# Antibody replacements against a bacterial Aha1-like protein

The target was a bacterial protein named Activator of Hsp90 ATPase homologue 1/2-like C-terminal domain-containing protein.

Target sequence: MTATSADAAMIADRAIYEVFIEAPIHTVWDTLVKTDEALPFFFGAVCDTVDGLKPGKPMRMITPNRKFASVVGEVLEFSPPHRYAHTLKFTQYEDAPCTVIYELAEIDGGTRFRLITENVPAGTKTEKSMVPGGKFITENLKALVETGKPRFSGRMVMMLGPVMALFTPAQCRLDHWPLVEPTLEMPTPEKETPHG

Starting antibody Fv, with VH and VL each numbered sequentially: VH: QVQLVQSGAEVKKPGSSVKVSCKASGYTFIMSSINWVRQAPGQGLEWMGRISPLFDYTDYNGKFKGRVTITADKSTSTAYMELSSLRSEDTAVYYCARDLIWLWYLDYWGQGTLVTVSS VL: DIVMTQTPLSLPVTPGEPASISCRSSKSLRISKGKYALYWYLQKPGQSPQLLIYQASKRASGVPDRFSGSGSGTDFTLKISRVEAEDVGVYYCAQGLGLTDTFGGGTKVEIK

Predicted structure:
Amino acid sequence: MTATSADAAMIADRAIYEVFIEAPIHTVWDTLVKTDEALPFFFGAVCDTVDGLKPGKPMRMITPNRKFASVVGEVLEFSPPHRYAHTLKFTQYEDAPCTVIYELAEIDGGTRFRLITENVPAGTKTEKSMVPGGKFITENLKALVETGKPRFSGRMVMMLGPVMALFTPAQCRLDHWPLVEPTLEMPTPEKETPHG
Amino acid sequence: QVQLVQSGAEVKKPGSSVKVSCKASGYTFIMSSINWVRQAPGQGLEWMGRISPLFDYTDYNGKFKGRVTITADKSTSTAYMELSSLRSEDTAVYYCARDLIWLWYLDYWGQGTLVTVSS
Amino acid sequence: DIVMTQTPLSLPVTPGEPASISCRSSKSLRISKGKYALYWYLQKPGQSPQLLIYQASKRASGVPDRFSGSGSGTDFTLKISRVEAEDVGVYYCAQGLGLTDTFGGGTKVEIK
């Protein structure tokens, strides 16, 4: 199992990014699950589906110009307004998919929002991307919902998106990652070799 | 032209702290991570950590166990590395190096800052 | 951490002759097909390291054609087709796949 310190590796396999959002749960939920528009908290990507976010159906995160997919996955759970889970594979890496879970709960005049990552392959570019990504998403969602604008980081990503798209590898082109009936297979434990 | 200019050499006593600066110019600062790498006399290179100003995120090499703190000031395009509880084995040249966020390698390096820890 | 092992540790060369340096990683450095998180740096005497090769095989801007990188998976090679006097220094391989970037121990190239 991974050489990134044993304690950090166990936390990296399941990580929780939590913020408190001073807004009603349905406002947070509706912002989180929007399709067909750029999401500042998700790096300016658009959540693209065939027929909505539904368990067992594909989803992908694409550039607004519809040229590239950055993330592909399958919806695992969709229980408004409390829980949404999907698999996540970065199209630019040959890493096994991981799982992303969003949990919302009403508490004391607002919403506790959690982004949870599971099955993240240790010692990979996926892991290296997920850690700052989790913080980015939670903090920008909070800012967007509470103030109508993402944080500075989210605003810069939205502004720079077209330039960043010029550096996107060809393997991420949208036609390489069509929305098709997803496989129901999870990566096998032998391929991840969880052995420590 | 891209430049990373570091603060000058320092002599420190064991147990104290040192803060090295790295001022970037010639590119858009937030589009990179600034990495810190050290090299003890006659030894190889050792990665200490990085800061990604766009994401407000910092990674550390666990070997340093919280003795290193890396920060950045976006308004001055300057990164800082502070190493606390200095020991004689922390005597090294400390480099900053740039990693553009979508290139993932250290293409430009500062000139290095010698930190000498002695009593 | 991903361990990077370089051989040889010291490489005396005659100017005009080829040189070859090996780097082995404890884990595959594959990001995707044909892309590896493997880099080569040269530190000339008294200077900061400079990037020579990125993605295992691509020359950085300004790096002469006599430098080439190859390899895949866990085994990588840097070759200098004709060593020049200005090529002396310590060569480091490095990986950027894991959370902690790591370097090989270095190969000192020097003129016989």
């Amino acid at each position: 199992m991974t050489a990134t310190s044993a304690d950090a590796a166990m936390i990296a396999d399941r990580a929780i990014y939590e913020v408190f959002i001073e807004a009603p749960i349905h406002t947070v939920w509706d912002t989180l699950v929007k399709t067909d528009e750029a999401l500042p908290f998700f790096f300016g990507a658009v959540c693209d589906t065939v027929d909505g976010l539904k368990p067992g159906k594909p989803m992908r995160m694409i550039t607004p110009n519809r040229k590239f997919a950055s993330v592909v996955g399958e919806v695992l759970e969709f229980s408004p307004p409390h829980r949404y889970a999907h698999t996540l594979k970065f199209t630019q890496y040959e890493d096994a998919p991981c799982t992303v879970i969003y949990e919302l709960a009403e508490i004391d005049g607002g919403t506790r929002f959690r982004l949870i990552t599971e099955n993240v392959p240790a010692g990979t570019k996926t892991e290296k991307s997920m850690v700052p990504g989790g913080k980015f998403i939670t903090e920008n969602l909070k800012a967007l919902v509470e103030t109508g604008k993402p944080r500075f980081s989210g605003r810069m990503v939205m502004m720079l998106g077209p330039v960043m798209a010029l550096f996107t590898p060809a393997q991420c082109r949208l036609d390489h990652w069509p929305l098709v009936e997803p496989t129901l297979e999870m990566p096998t434990p032998e391929k991840e070799t969880p052995h420590g | 032209q891209v430049q990373l200019v570091q603060s000058g050499a320092e002599v420190k006593k064991p147990g104290s702290s040192v803060k090295v600066s790295c001022k970037a110019s010639g590119y858009t600062f937030i589009m990179s991570s600034i990495n810190w790498v050290r090299q003890a006399p006659g030894q190889g290179l050792e990665w200490m950590g990085r800061i990604s100003p766009l994401f407000d995120y910092t990674d550390y090499n666990g070997k340093f166990k919280g003795r290193v703190t890396i920060t950045a000031d976006k308004s001055t395009s300057t990164a800082y590395m502070e190493l606390s509880s200095l020991r004689s084995e922390d005597t090294a040249v400390y480099y900053c190096a740039r990693d553009l966020i979508w290139l993932w390698y250290l293409d430009y390096w500062g000139q290095g800052t010698l930190v000498t820890v002695s009593s | 951490d991903i361990v990077m092992t370089q051989t040889p540790l010291s490489l005396p060369v005659t100017p005009g002759e080829p040189a070859s340096i090996s780097c082995r990683s404890s884990k595959s450095l594959r990001i995707s097909k044909g892309k590896y998180a493997l880099y080569w740096y040269l530190q000339k005497p008294g200077q900061s390291p400079q990037l020579l090769i990125y993605q295992a095989s691509k020359r950085a801007s300004g790096v002469p054609d006599r430098f080439s990188g190859s390899g895949s998976g866990t085994d990588f090679t840097l070759k200098i087709s004709r060593v020049e006097a200005e090529d002396v220094g310590v060569y480091y391989c490095a990986q950027g796949l894991g959370l902690t970037d790591t370097f090989g121990g270095g190969t000192k190239v020097e003129i016989k």

Every structure and binding effect here is a prediction from a computer model, not a measurement.

## The VL loops and the target's A122 to K128 stretch

The first mutant carried VL G96P. This glycine in CDR-L3 used its backbone to hydrogen-bond with the target's K125 and K128. The modelled interaction got much weaker, and the starting sequence remained the working design. The model could not place the mutant reliably, so there were no new contacts to read. Proline restricts the backbone, and it may have bent the loop away from the lysines.

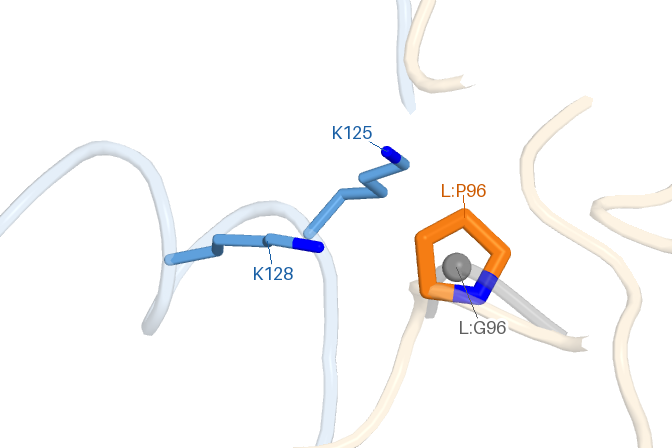
VL G96P, laid onto the earlier design's pose near target K125 and K128, with the old side chain gray, the new one orange and target residues blue. The close-ups each come from a single predicted structure, whose polar contacts are dashed; the description keeps to bonds found in a majority of the models.

VL G96A put a methyl group on the same lysine-facing position. The calculation disfavored it, though less severely than proline, and it was dropped. The binding pose was again uncertain. A plausible reading is that alanine gave up some of glycine's flexibility while offering nothing polar to the charged groups nearby.

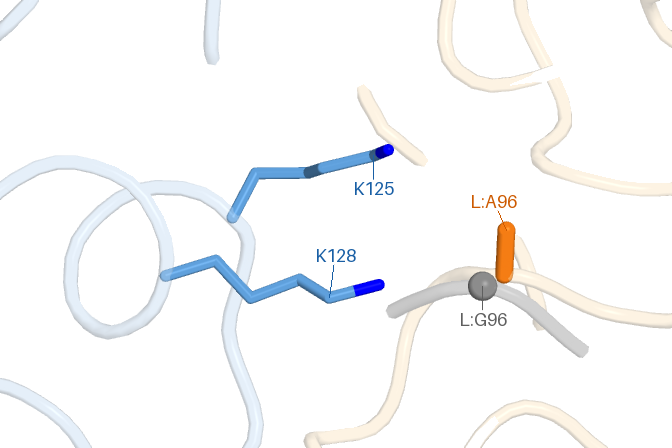
VL G96A beside target K125 and K128.

In CDR-L1, VL K27L replaced a lysine that hydrogen-bonded to the backbone of target A122 and G123. By the model, this mutant was far less likely to bind, and the lysine stayed. No dependable pose emerged, but leucine's side chain cannot donate a hydrogen bond, so the antibody probably lost its hold on that target loop.

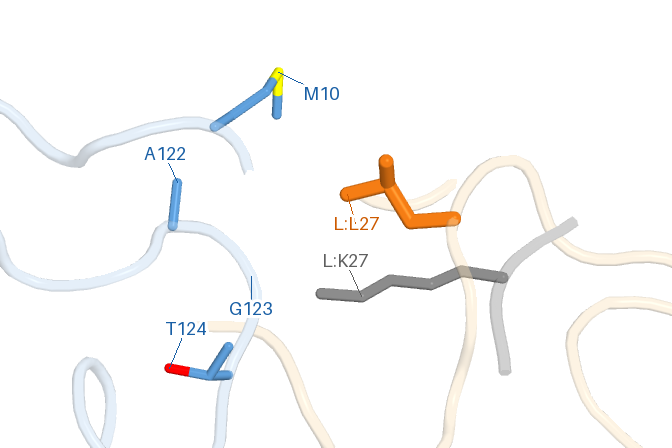
VL K27L with target M10, A122, G123 and T124.

The next mutant combined VL S28G/L99I. S28 had no consistent contact with the target, while L99, in CDR-L3, rested against target E127 and K128. The modelled interaction got stronger, and the pair entered the working design.

G28 stayed clear of the target too. I99 kept the contact with E127 but not K128, and nearby VL L97 now reached target G123. The loops may have settled into a better fit, although these small shifts do not show which replacement helped.

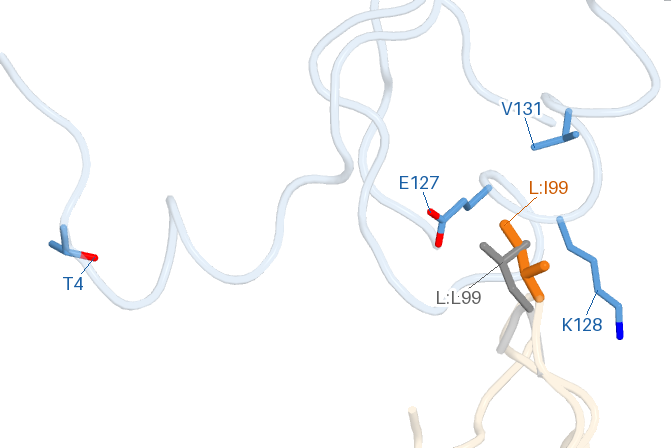
VL L99I with target T4, E127, K128 and V131.

VL I31L rearranged the branching of a CDR-L1 side chain that lay against target Y93 and K125. The backbone of I31 also hydrogen-bonded to that of target E94. The calculation strongly disfavored the mutant, so isoleucine was retained. Without a trustworthy pose the cause is open. Isoleucine branches closer to the backbone than leucine does, and that shape may have mattered for both the packing and the backbone pairing.

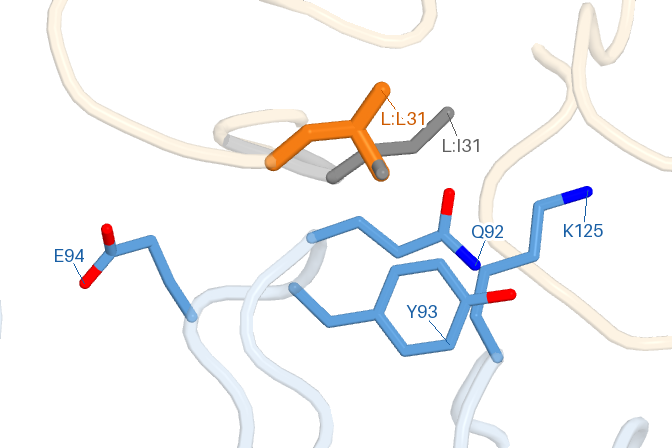
VL I31L among target Q92, Y93, E94 and K125.

## Aromatic residues in the VH loops

VH W104Y exchanged one aromatic for another in CDR-H3, where the tryptophan leaned on target K125 and K128. The predicted interaction became much weaker, and the mutant was set aside. Its position on the target was unresolved. Tryptophan's broad face suits the long hydrocarbon stems of lysines, and tyrosine's smaller ring probably covered them less well.

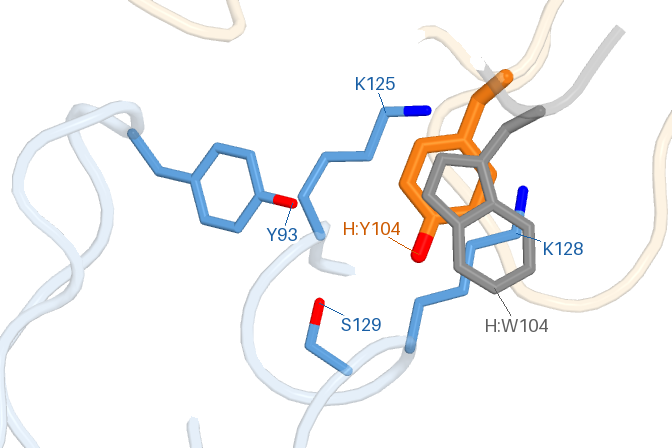
VH W104Y near target Y93, K125, K128 and S129.

VH F55W enlarged a CDR-H2 ring that nestled against target F43, P132 and F136. The model rated binding far less likely, and F55 remained in the working design. It also failed to settle on a pose. This hydrophobic patch seems to have been well matched to phenylalanine, perhaps with too little room for tryptophan.

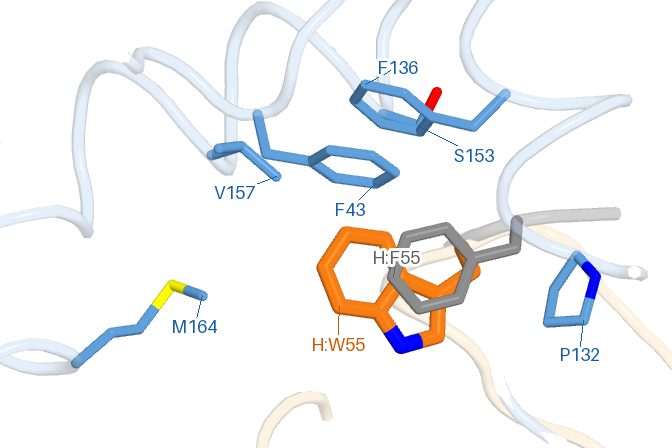
VH F55W with target F43, P132, F136, S153, V157 and M164.

## CDR-L3 and the target's lysines

VL G96D placed an acidic side chain on the glycine whose backbone bonded to target K125 and K128. The modelled interaction got much stronger, and the working design became VL S28G/G96D/L99I.

D96 preserved the backbone hydrogen bonds and added a salt bridge to K125. Farther away, VH L54 traded target S153 and V157 for M156, and VH F55 lost touch with P132. The charge pairing is the likeliest source of the gain. Evidently the model could accept a side chain here, and the earlier losses probably reflected what proline and alanine brought to a positively charged site.

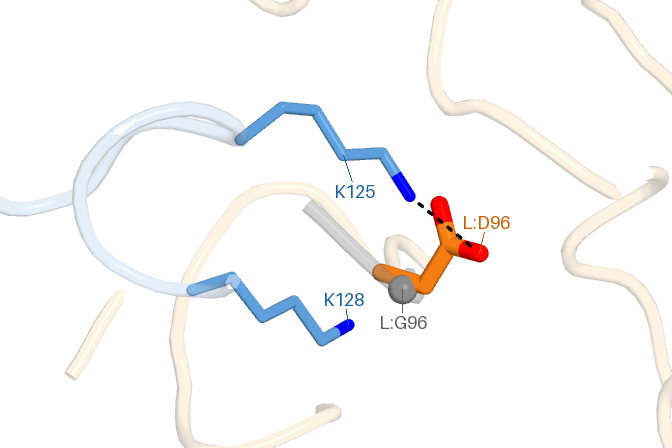
VL G96D beside target K125 and K128.

VL D96T then swapped that aspartate, with its salt bridge to target K125, for a neutral polar residue. The calculation disfavored this, and D96 stayed. Threonine kept the backbone bonds and formed its own hydrogen bond to K125, while VH L54 regained target S153. With the salt bridge gone and much else intact, the comparison suggests that the negative charge gave more than polarity alone could.

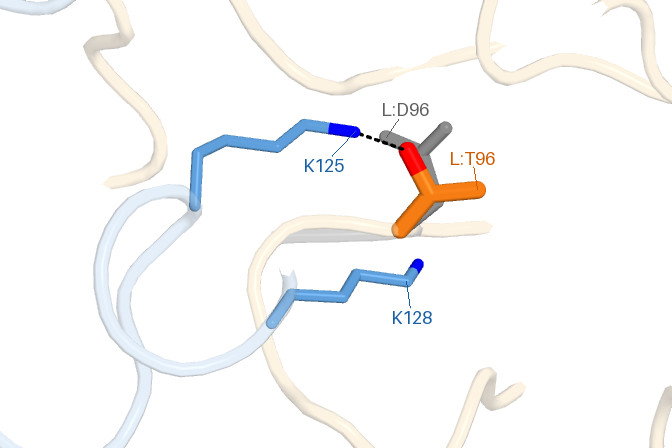
VL D96T beside target K125 and K128.

## Where CDR-H3 and CDR-L3 meet the target

One mutant joined VH W104Y/VL I99N. In the working design, W104 now lay against target K128, and I99 against target E127. The pair was less likely to bind, by the model, and neither replacement was kept.

Y104 only grazed K125, and N99 made scant contact with E127. VL K27 also lost its bond to target A122, although VH L54 picked up V157. Thinner packing at both replaced sites could explain the decline. That fits the earlier result for W104Y alone, but the working design had changed since then, so the share due to I99N is unknown.

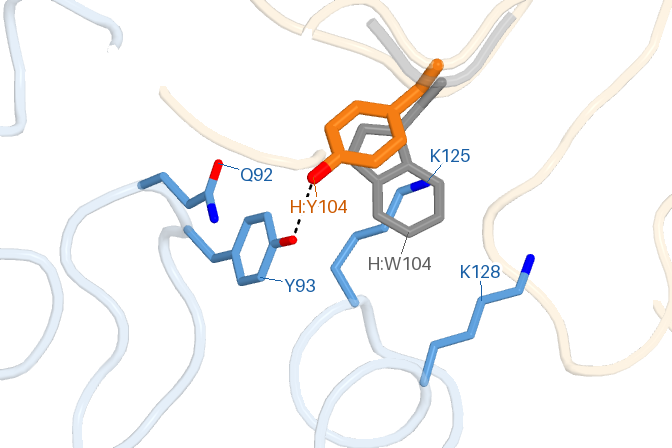
VH W104Y near target Q92, Y93, K125 and K128.

VH W102A/VL L97F shrank one side chain and enlarged another. W102 had been in contact with target F167, and L97 with target T124. The calculation went heavily against the combination, leaving the working design unchanged. No reliable complex was predicted. Removing the tryptophan may have stripped away hydrophobic contact, the phenylalanine may have crowded the target loop, or both.

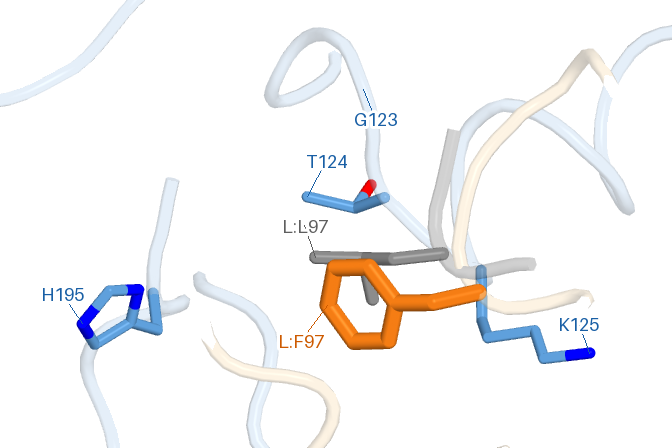
VL L97F with target G123, T124, K125 and H195.

VL I99R introduced a long, positively charged side chain where isoleucine touched target E127. The modelled interaction grew stronger, and R99 joined G28 and D96 in the working design.

The arginine lay along target E127, K128 and V131, and the backbone of VL L97 gained a hydrogen bond to the backbone of K125. Although an arginine near a glutamate suggests a salt bridge, none appeared in this structure. Its longer reach across the helix, together with the neighboring backbone bond, is the better-supported explanation.

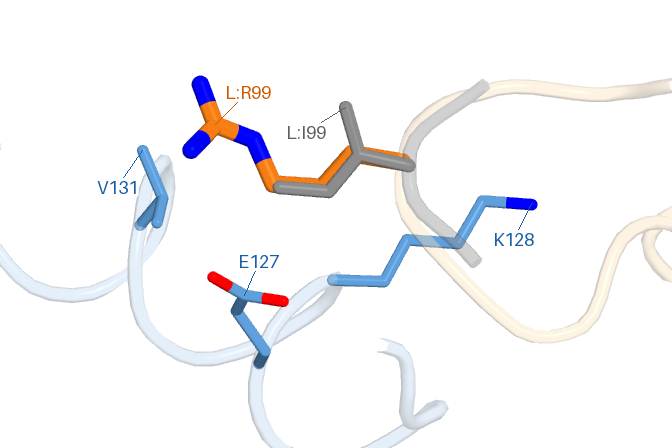
VL I99R with target E127, K128 and V131.

## CDR-H2 and CDR-L3 along the target helix

VH Y57V removed an aromatic ring that sat against target V131 and P132. The predicted interaction was essentially unchanged, and the working design kept its tyrosine. Valine maintained those contacts and also met target K135. A modest hydrophobic side chain appeared to be enough here, with little owed to the ring or its hydroxyl.

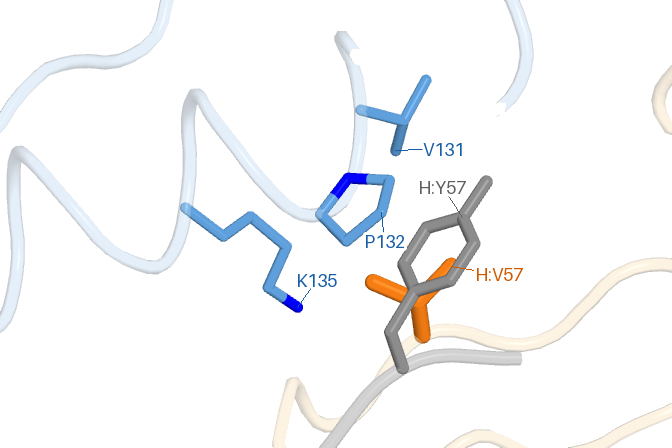
VH Y57V with target V131, P132 and K135.

VL L97Y put a polar ring on the residue whose backbone paired with that of target K125. By the model, binding became far less likely, so leucine stayed.

Y97 kept the backbone bond, pressed against target G123 and T124, and hydrogen-bonded to target D95. VL R99 even formed a salt bridge with E127, while VL K27 lost its bond to G123. These contacts do not readily explain so large a drop. The ring may have disturbed K27's hold on the target loop, which would fit the poor result of the mutant containing L97F, though that one also changed VH W102.

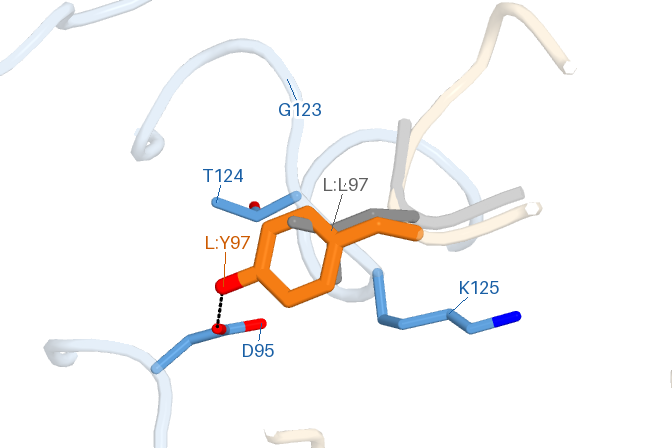
VL L97Y with target D95, G123, T124 and K125.

## What the predictions favor

The best design carried VL S28G/G96D/L99R with VH unchanged. Its modelled interaction was much stronger than that of the starting antibody, and its interface was predicted with confidence.

Final sequence: VH: QVQLVQSGAEVKKPGSSVKVSCKASGYTFIMSSINWVRQAPGQGLEWMGRISPLFDYTDYNGKFKGRVTITADKSTSTAYMELSSLRSEDTAVYYCARDLIWLWYLDYWGQGTLVTVSS VL: DIVMTQTPLSLPVTPGEPASISCRSSKGLRISKGKYALYWYLQKPGQSPQLLIYQASKRASGVPDRFSGSGSGTDFTLKISRVEAEDVGVYYCAQDLGRTDTFGGGTKVEIK

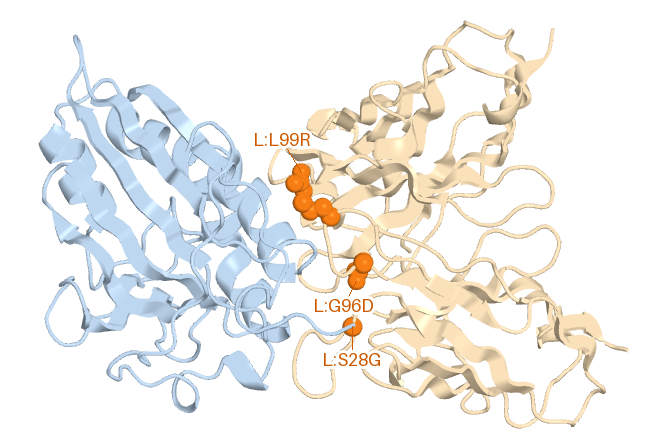
The whole final complex, with the target pale blue, the antibody pale orange and side chains that differ from the start shown as orange spheres.

The predictions favor a binder that engages the target's K125 and K128 with both charge and packing. Aspartate at VL 96 gave the largest gain and, in the final structure, formed salt bridges to both lysines while keeping its backbone bonds. Tryptophan was preferred at VH 104, against K128, and a long arginine at VL 99, spanning E127, K128 and V131.

In CDR-L1, the model favors a hydrogen-bond donor such as lysine at VL 27 for the target's A122 and G123 backbone, and isoleucine at VL 31 against Y93 and K125. VL R30, S32 and K33 also held target E94, but were never varied.

On the hydrophobic side, it favors phenylalanine at VH 55 against target F43, P132 and F136, while VH 57 accepted tyrosine or valine. VH I30, M31, L54 and W102 covered the target surface from F152 to M164, though none was tested alone.

The calculations argue against proline, alanine or threonine in place of aspartate at VL 96, a purely nonpolar side chain at VL 27, and tyrosine or possibly other rings at VL 97. They also warn against assuming that similar residues are interchangeable: VL I31L, VH F55W and VH W104Y each sharply weakened the predicted interaction.